Biochemist: Which surface of the target does this minibinder cover? The target is an OST-HTH/LOTUS domain-containing protein from Micrococcales.

Its sequence is: MDEPSGAVVFSDEAVEDPQEIASRLLQRALQLGDRGNGDWLHSSAVKTHTRRMDPSVSEKALGFKSFSDFLEANSIIAQLEETGHEHLVRSAD

The 63-residue starting binder is: SRAEYERLREIAFTLFNEAFLDGDAEATEASYERVFRKLLAQTSDPVLARRTFERVRAKVFPP

Predicted starting complex, target first:
């Protein structure tokens, strides 16, 4: 009685939506920066965190012209604020 | 020269955005040095440029 463990194989073959992958990555990057009290983070720092965690994920590969446009498209999970020349972001939760 | 500091501070944030938000620079010492050199070119006061750069870097990329 030697049945293959099919769940792992077929789960690995499922193609996730690249935007959902990037949104989860963004959520993790916000959680890393927000170790304290939900403080505002610079969008540049969040972008560099996403690049360190998964260099293959890029806002431009998703069709966004900028990382800020990517953040705006993810307003359910990221709150974006611009104050003068500072581009700030925090978890919307 | 408070006015000069405030001018350089705005330029520094713009340069960080251009490199790390709009561009694809990695958060490495080489990238920071390139940003600093661009800021340094905007003034005749290298001590103020260094000080301003370090303050902005610490805000954008806190320890």
């Amino acid at each position: 009685m030697d049945e293959p463990s099919g769940a792992v194989v077929f789960s690995d073959e499922a193609v996730e939506d690249p935007q959902e992958i990037a949104s989860r990555l963004l959520q993790r990057a916000l959680q890393l920066g927000d170790r304290g009290n939900g403080d505002w983070l610079h969008s540049s720092a969040v972008k560099t965190h996403t690049r360190r965690m998964d260099p293959s994920v890029s806002e431009k590969a998703l069709g966004f012209k900028s990382f800020s446009d990517f953040l705006e498209a993810n307003s359910i999970i990221a709150q974006l604020e611009e104050t003068g020349h500072e581009h700030l972001v925090r978890s919307a939760d | 020269s408070r006015a000069e500091y405030e001018r350089l501070r705005e330029i520094a944030f713009t340069l960080f955005n251009e490199a790390f938000l709009d561009g694809d620079a990695e958060a490495t010492e080489a990238s920071y040095e390139r940003v600093f050199r661009k800021l340094l070119a905007q003034t005749s006061d290298p001590v103020l440029a260094r000080r301003t750069f370090e303050r902005v870097r610490a805000k954008v990329f806190p320890p």

Structural biologist: It covers a helical patch, including target Ser43, Ser44, Lys47, Thr48, Arg51 and Phe67, and an adjoining loop and strand surface formed by His42, His85, Glu86 and His87. All the structures and binding outcomes here are computed, not measured.

Biochemist: What does Ala27Pro do? That binder alanine sits in the loop after helix 1, against target Thr48.

Structural biologist: Predicted binding is improved, and this becomes the working design. Proline keeps the Thr48 contact and may help by stiffening the loop.

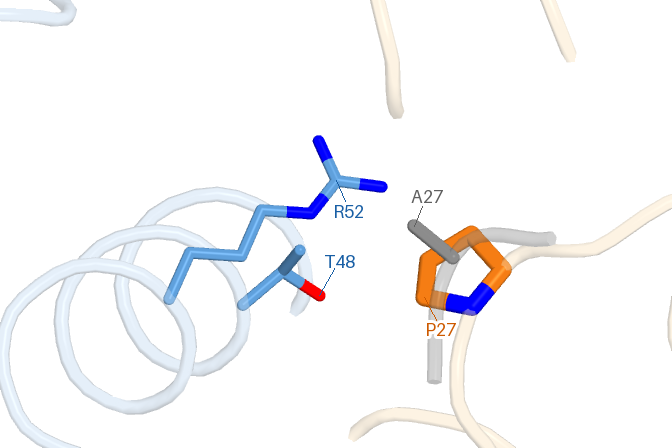
Ala27Pro beside target Thr48 and Arg52, with the old side chain gray, the new one orange and target residues blue. In every panel, a dashed line is a polar contact in that particular model; the description keeps to bonds found in a majority of the models.

Biochemist: And Leu21Tyr with Glu33Leu? Leu21, on helix 1, nestles among target Ser43, Ser44, Phe67 and His87, its backbone hydrogen-bonded to Lys47. Glu33, on helix 2, has no lasting target contact.

Structural biologist: That design ranks worse. Tyrosine keeps those contacts and also reaches target Ser68, while Leu33 stays off the interface. The ring may be too bulky, though either substitution could be responsible.

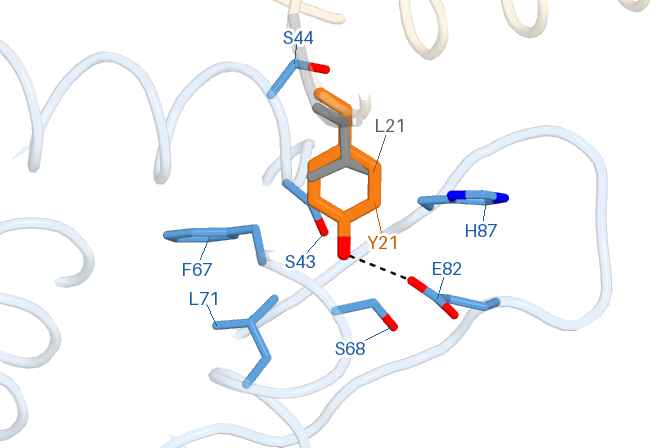
Leu21Tyr among target Ser43, Ser44, Phe67, Ser68 and His87.

Biochemist: What about Leu21His with Gly23Gln? Like Leu21, that loop glycine bonds to target Lys47 through its backbone.

Structural biologist: Predicted affinity is far lower, and no reliable bound structure emerges. Histidine may be too polar, or the loop may need glycine's flexibility.

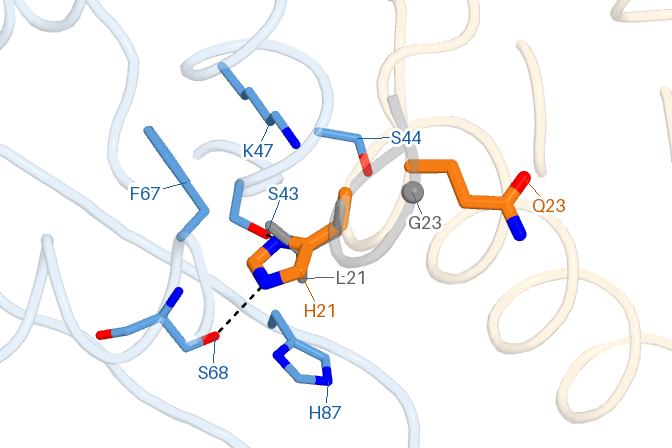
Leu21His and Gly23Gln near target Ser44, Lys47, Phe67 and His87.

Biochemist: How about Phe13His with Glu26Tyr? Phe13, on helix 1, lies against target His42, His85 and Glu86, and loop residue Glu26 forms a salt bridge with target Arg52.

Structural biologist: This is predicted to bind better and becomes the working design. His13 keeps the same neighbors. Tyr26 rests on target Thr48 and Arg51 and hydrogen-bonds to Arg52. That broader contact plausibly helps, but this pair alone cannot assign the credit.

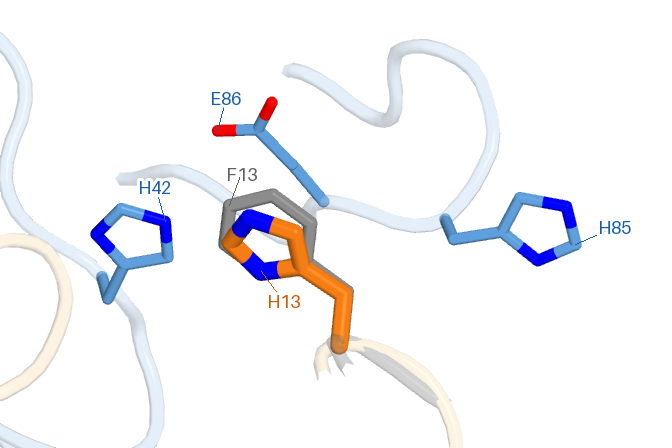
Phe13His beside target His42, His85 and Glu86.

Biochemist: What happens with Tyr26Glu alone, taking that ring away from target Thr48, Arg51 and Arg52?

Structural biologist: Predicted binding is reduced. The Arg52 salt bridge returns, as does one between binder Asp24 and target Lys47. This isolates position 26, where tyrosine's packing and hydrogen bond appear to outweigh charge pairing.

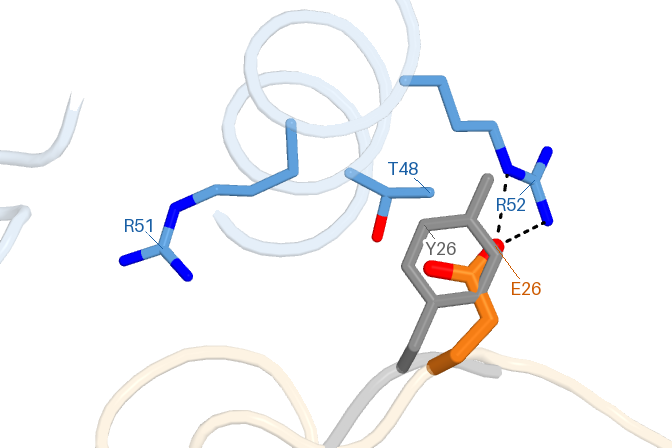
Tyr26Glu beside target Thr48, Arg51 and Arg52.

Biochemist: And Leu21Ile with Phe61Gly? Leu21 occupies the site by target Phe67, while Phe61, in the binder's tail, covers target Ser44 and Ala45.

Structural biologist: It ranks far worse, with no dependable placement on the target. Isoleucine branches closer to the backbone and glycine removes the ring, so either could spoil the packing.

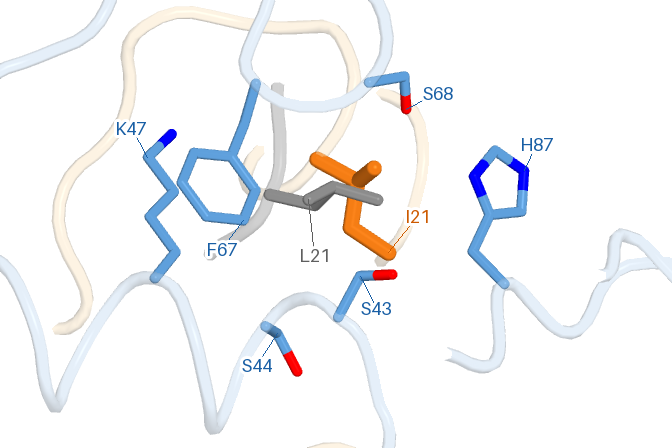
Leu21Ile among target Ser43, Ser44, Phe67 and His87.

Biochemist: Suppose Leu21Tyr accompanies Tyr26Glu, changing the residues against target Phe67 and Arg51, respectively?

Structural biologist: Predicted affinity is much lower. Tyr21 adds contact with target Ser68 and a hydrogen bond to Glu82, while Glu26 pairs with Arg52. The loss exceeds that from Tyr26Glu alone, suggesting that tyrosine fits position 21 poorly despite its extra contacts.

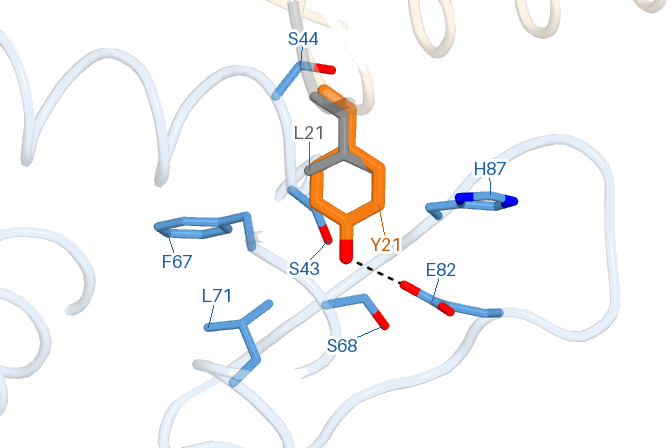
Leu21Tyr with target Phe67, Ser68, Glu82 and His87.

Biochemist: What of Phe20Ser? This helix 1 phenylalanine only grazes target Ser44 and Lys47.

Structural biologist: The design is predicted to bind far worse, and its bound position is uncertain. Such light contacts don't explain that. Perhaps the ring supports the binder's own fold.

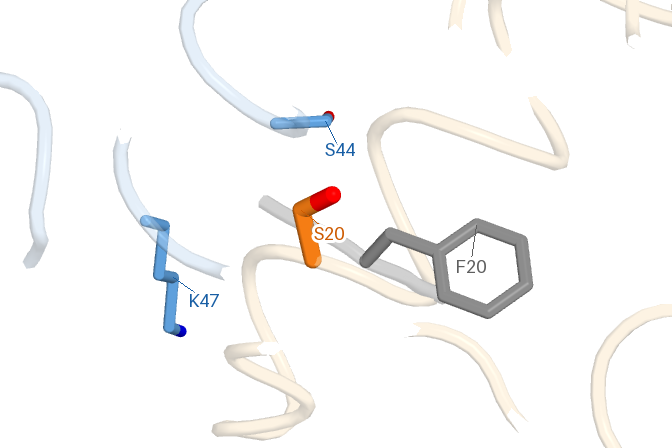
Phe20Ser overlaid on the working design's pose, near target Ser44 and Lys47.

Biochemist: And Glu10Ile with Asp22Val, both on helix 1? Glu10 touches and hydrogen-bonds to target His85, and Asp22 brushes target Lys60.

Structural biologist: Predicted binding is sharply reduced, with no trustworthy complex to inspect. Two beta-branched residues might destabilize the helix, but their effects can't be separated.

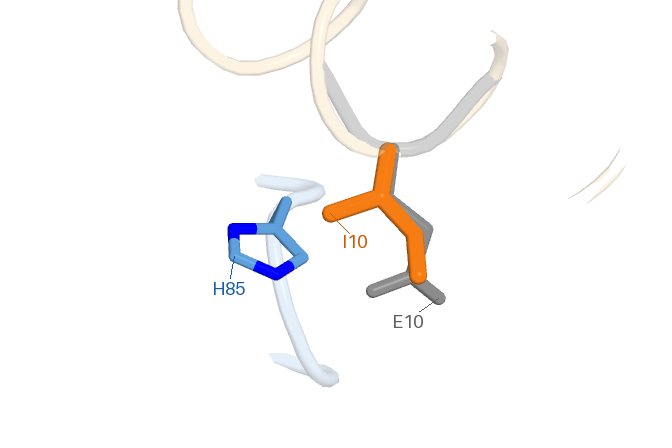
Glu10Ile overlaid on the working design's pose, beside target His85.

Biochemist: How does Ala25Asp with Phe61Ser fare? The loop alanine's backbone bonds to target Arg51, and Phe61 rests on target Ser44 and Ala45.

Structural biologist: It ranks much worse. Asp25 keeps the backbone bond, but Ser61 scarcely reaches Ala45. Binder Pro62 settles onto the target, and binder His13 loses target His42. Lost aromatic packing is a plausible cause, though Asp25 may contribute.

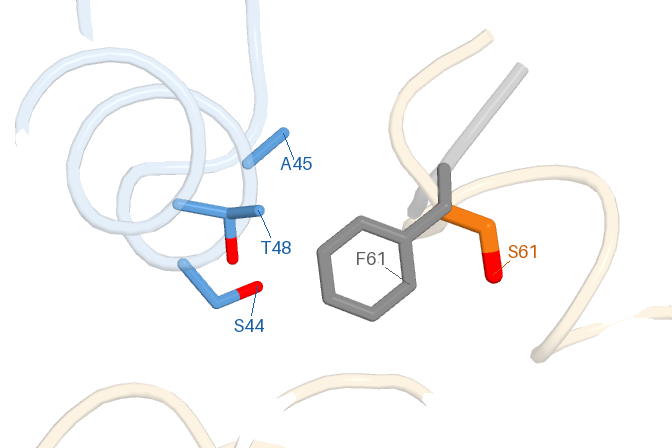
Phe61Ser near target Ser44, Ala45 and Thr48.

Biochemist: What about Glu10Phe, replacing the glutamate that hydrogen-bonds to target His85?

Structural biologist: Predicted binding is essentially unchanged, so the working design keeps Glu10. Phenylalanine still lies against His85, but that histidine's hydrogen bonds to binder positions 10 and 14 disappear. Ring packing may compensate, or those bonds may matter little.

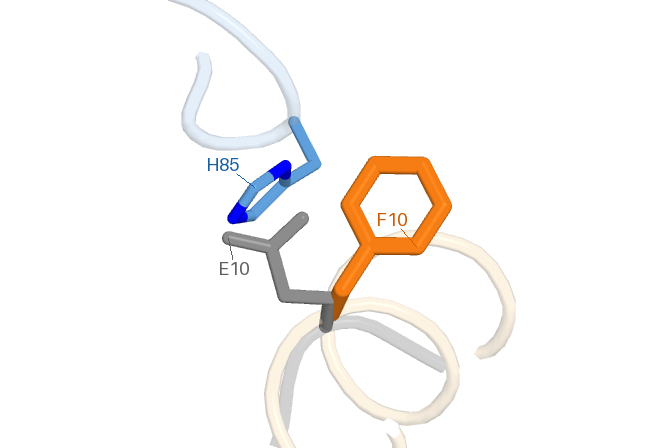
Glu10Phe beside target His85.

Biochemist: And Asn17Gln? That helix 1 asparagine hydrogen-bonds to the backbone of target His85.

Structural biologist: Predicted affinity is far lower, and the binder finds no convincing position. The amide is the same but sits one methylene farther out, so the bond probably depends on precise reach.

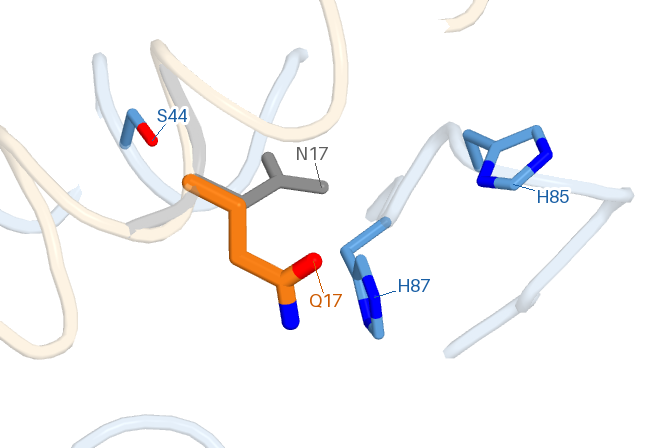
Asn17Gln overlaid on the working design's pose, near target Ser44, His85 and His87.

Biochemist: What happens with Thr14Ser plus Leu21Tyr? Thr14, on helix 1, hydrogen-bonds to target His85, and Leu21 contacts target Phe67 and its neighbors.

Structural biologist: The pair ranks far worse. Ser14 hardly meets His85, while Tyr21 again reaches target Ser68 and Glu82. That fits tyrosine being an awkward occupant, although the serine could share the blame.

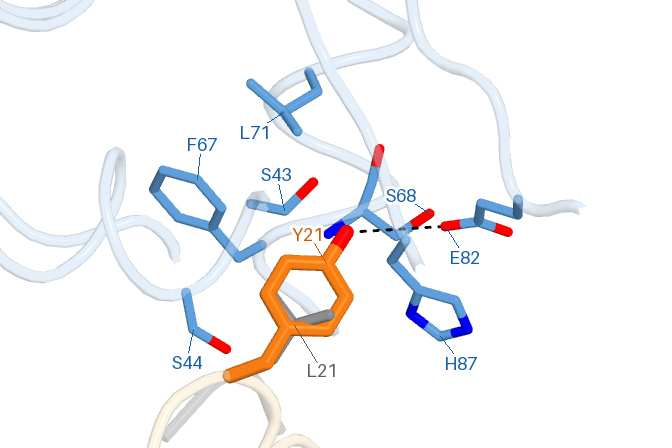
Leu21Tyr surrounded by target Ser43, Phe67, Ser68, Glu82 and His87.

Biochemist: And Leu21Asp with Tyr26Glu, putting acids where the binder meets target Phe67 and Arg51?

Structural biologist: Predicted binding is greatly reduced. Asp21 hydrogen-bonds to target Ser43, Ser68 and the backbone of Phe67 and Ser68, while Glu26 only skims Arg51. Tyr26Glu alone costs less, so the new bonds probably fail to repay the loss of leucine's packing and the burial of a charge.

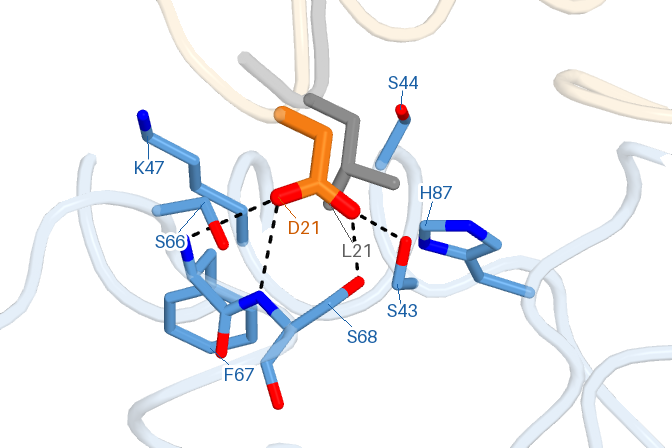
Leu21Asp among target Ser43, Lys47, Phe67 and Ser68.

Biochemist: How about His13Phe with Arg55Glu? His13 contacts target His42, His85 and Glu86. Arg55, on helix 3, has no persistent target partner.

Structural biologist: Predicted affinity is higher, and both substitutions enter the working design. Phe13 has the same neighbors and Glu55 makes no steady contact, so the contacts don't explain the gain. Phenylalanine might pack better, or glutamate might favorably shift the binder's charge.

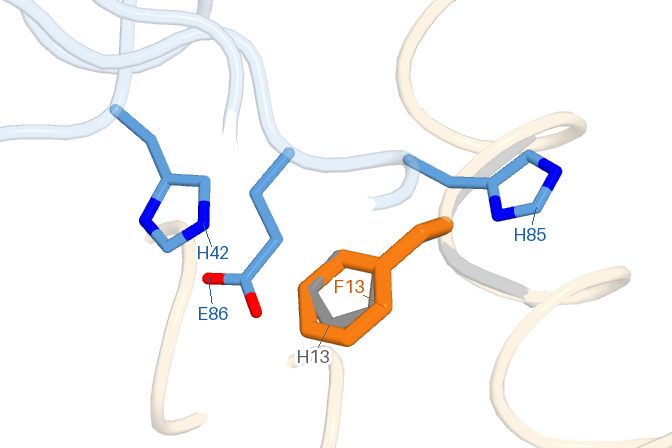
His13Phe against target His42, His85 and Glu86.

Biochemist: What of Val60Ile with Phe61Met? Val60, on helix 3, touches target His42, and Phe61 covers target Ser44 and Ala45.

Structural biologist: That design is predicted to bind worse. Ile60 keeps His42 and adds a backbone bond to Ser44, but Met61 makes only glancing contacts. Binder Pro62 moves onto the target, while binder Arg9, Phe13 and Tyr26 lose target Glu86, His42 and Thr48, respectively. Together, the substitutions seem to unsettle the wider interface.

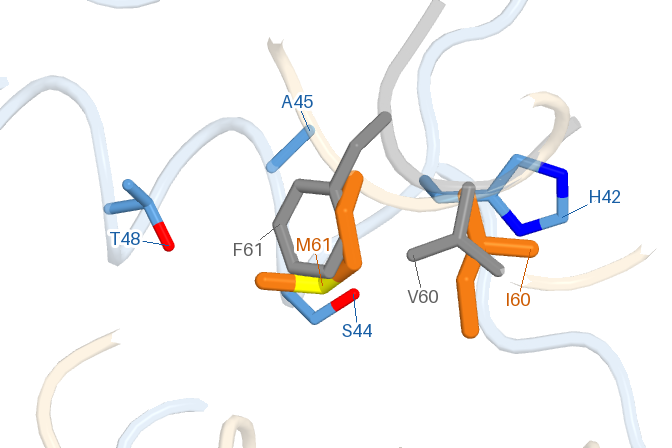
Val60Ile and Phe61Met near target His42, Ser44, Ala45 and Thr48.

Biochemist: And Leu21Asn alone, at the site lined by target Ser43, Ser44, Phe67 and His87?

Structural biologist: It ranks far worse. Asparagine hydrogen-bonds to target Ser43 and Ser68 but gives up the packing on Phe67 and His87, and binder Lys59 loses its salt bridge to target Glu86. Since the two side chains are similar in size, leucine's nonpolar character probably matters.

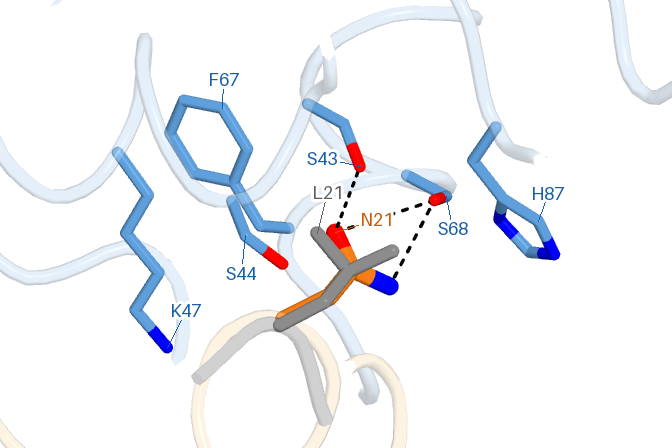
Leu21Asn among target Ser43, Ser44, Phe67, Ser68 and His87.

Biochemist: Which design is best overall?

Structural biologist: The one carrying Ala27Pro, Glu26Tyr and Arg55Glu, with position 13 back at phenylalanine. It ranks far better than the start, and its interface is predicted with confidence.

Its sequence is: SRAEYERLREIAFTLFNEAFLDGDAYPTEASYERVFRKLLAQTSDPVLARRTFEEVRAKVFPP

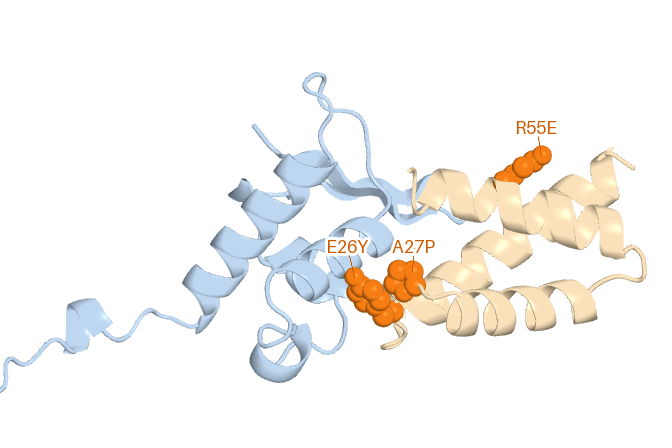
The whole final complex, with the target pale blue, the binder pale orange and side chains that differ from the start as orange spheres.

Biochemist: So what does this target want from a binder?

Structural biologist: The predictions favor leucine at binder position 21, against target Phe67 and His87, and a short amide at 17 to reach the backbone of target His85. In the loop, they favor tyrosine at 26 across target Thr48, Arg51 and Arg52, followed by proline. The best design also has phenylalanines at 13 and 61 for packing, with binder Arg9 and Lys59 pairing with target Glu86. Position 10 accepts glutamate or phenylalanine.

They argue against polar or bulkier residues at 21, a longer amide at 17, glutamate at 26 and serine in place of Phe20. Replacing Phe61 also looks risky, though that evidence comes only from paired substitutions. On this surface, they generally disfavor trading well-fitted packing for extra hydrogen bonds or salt bridges.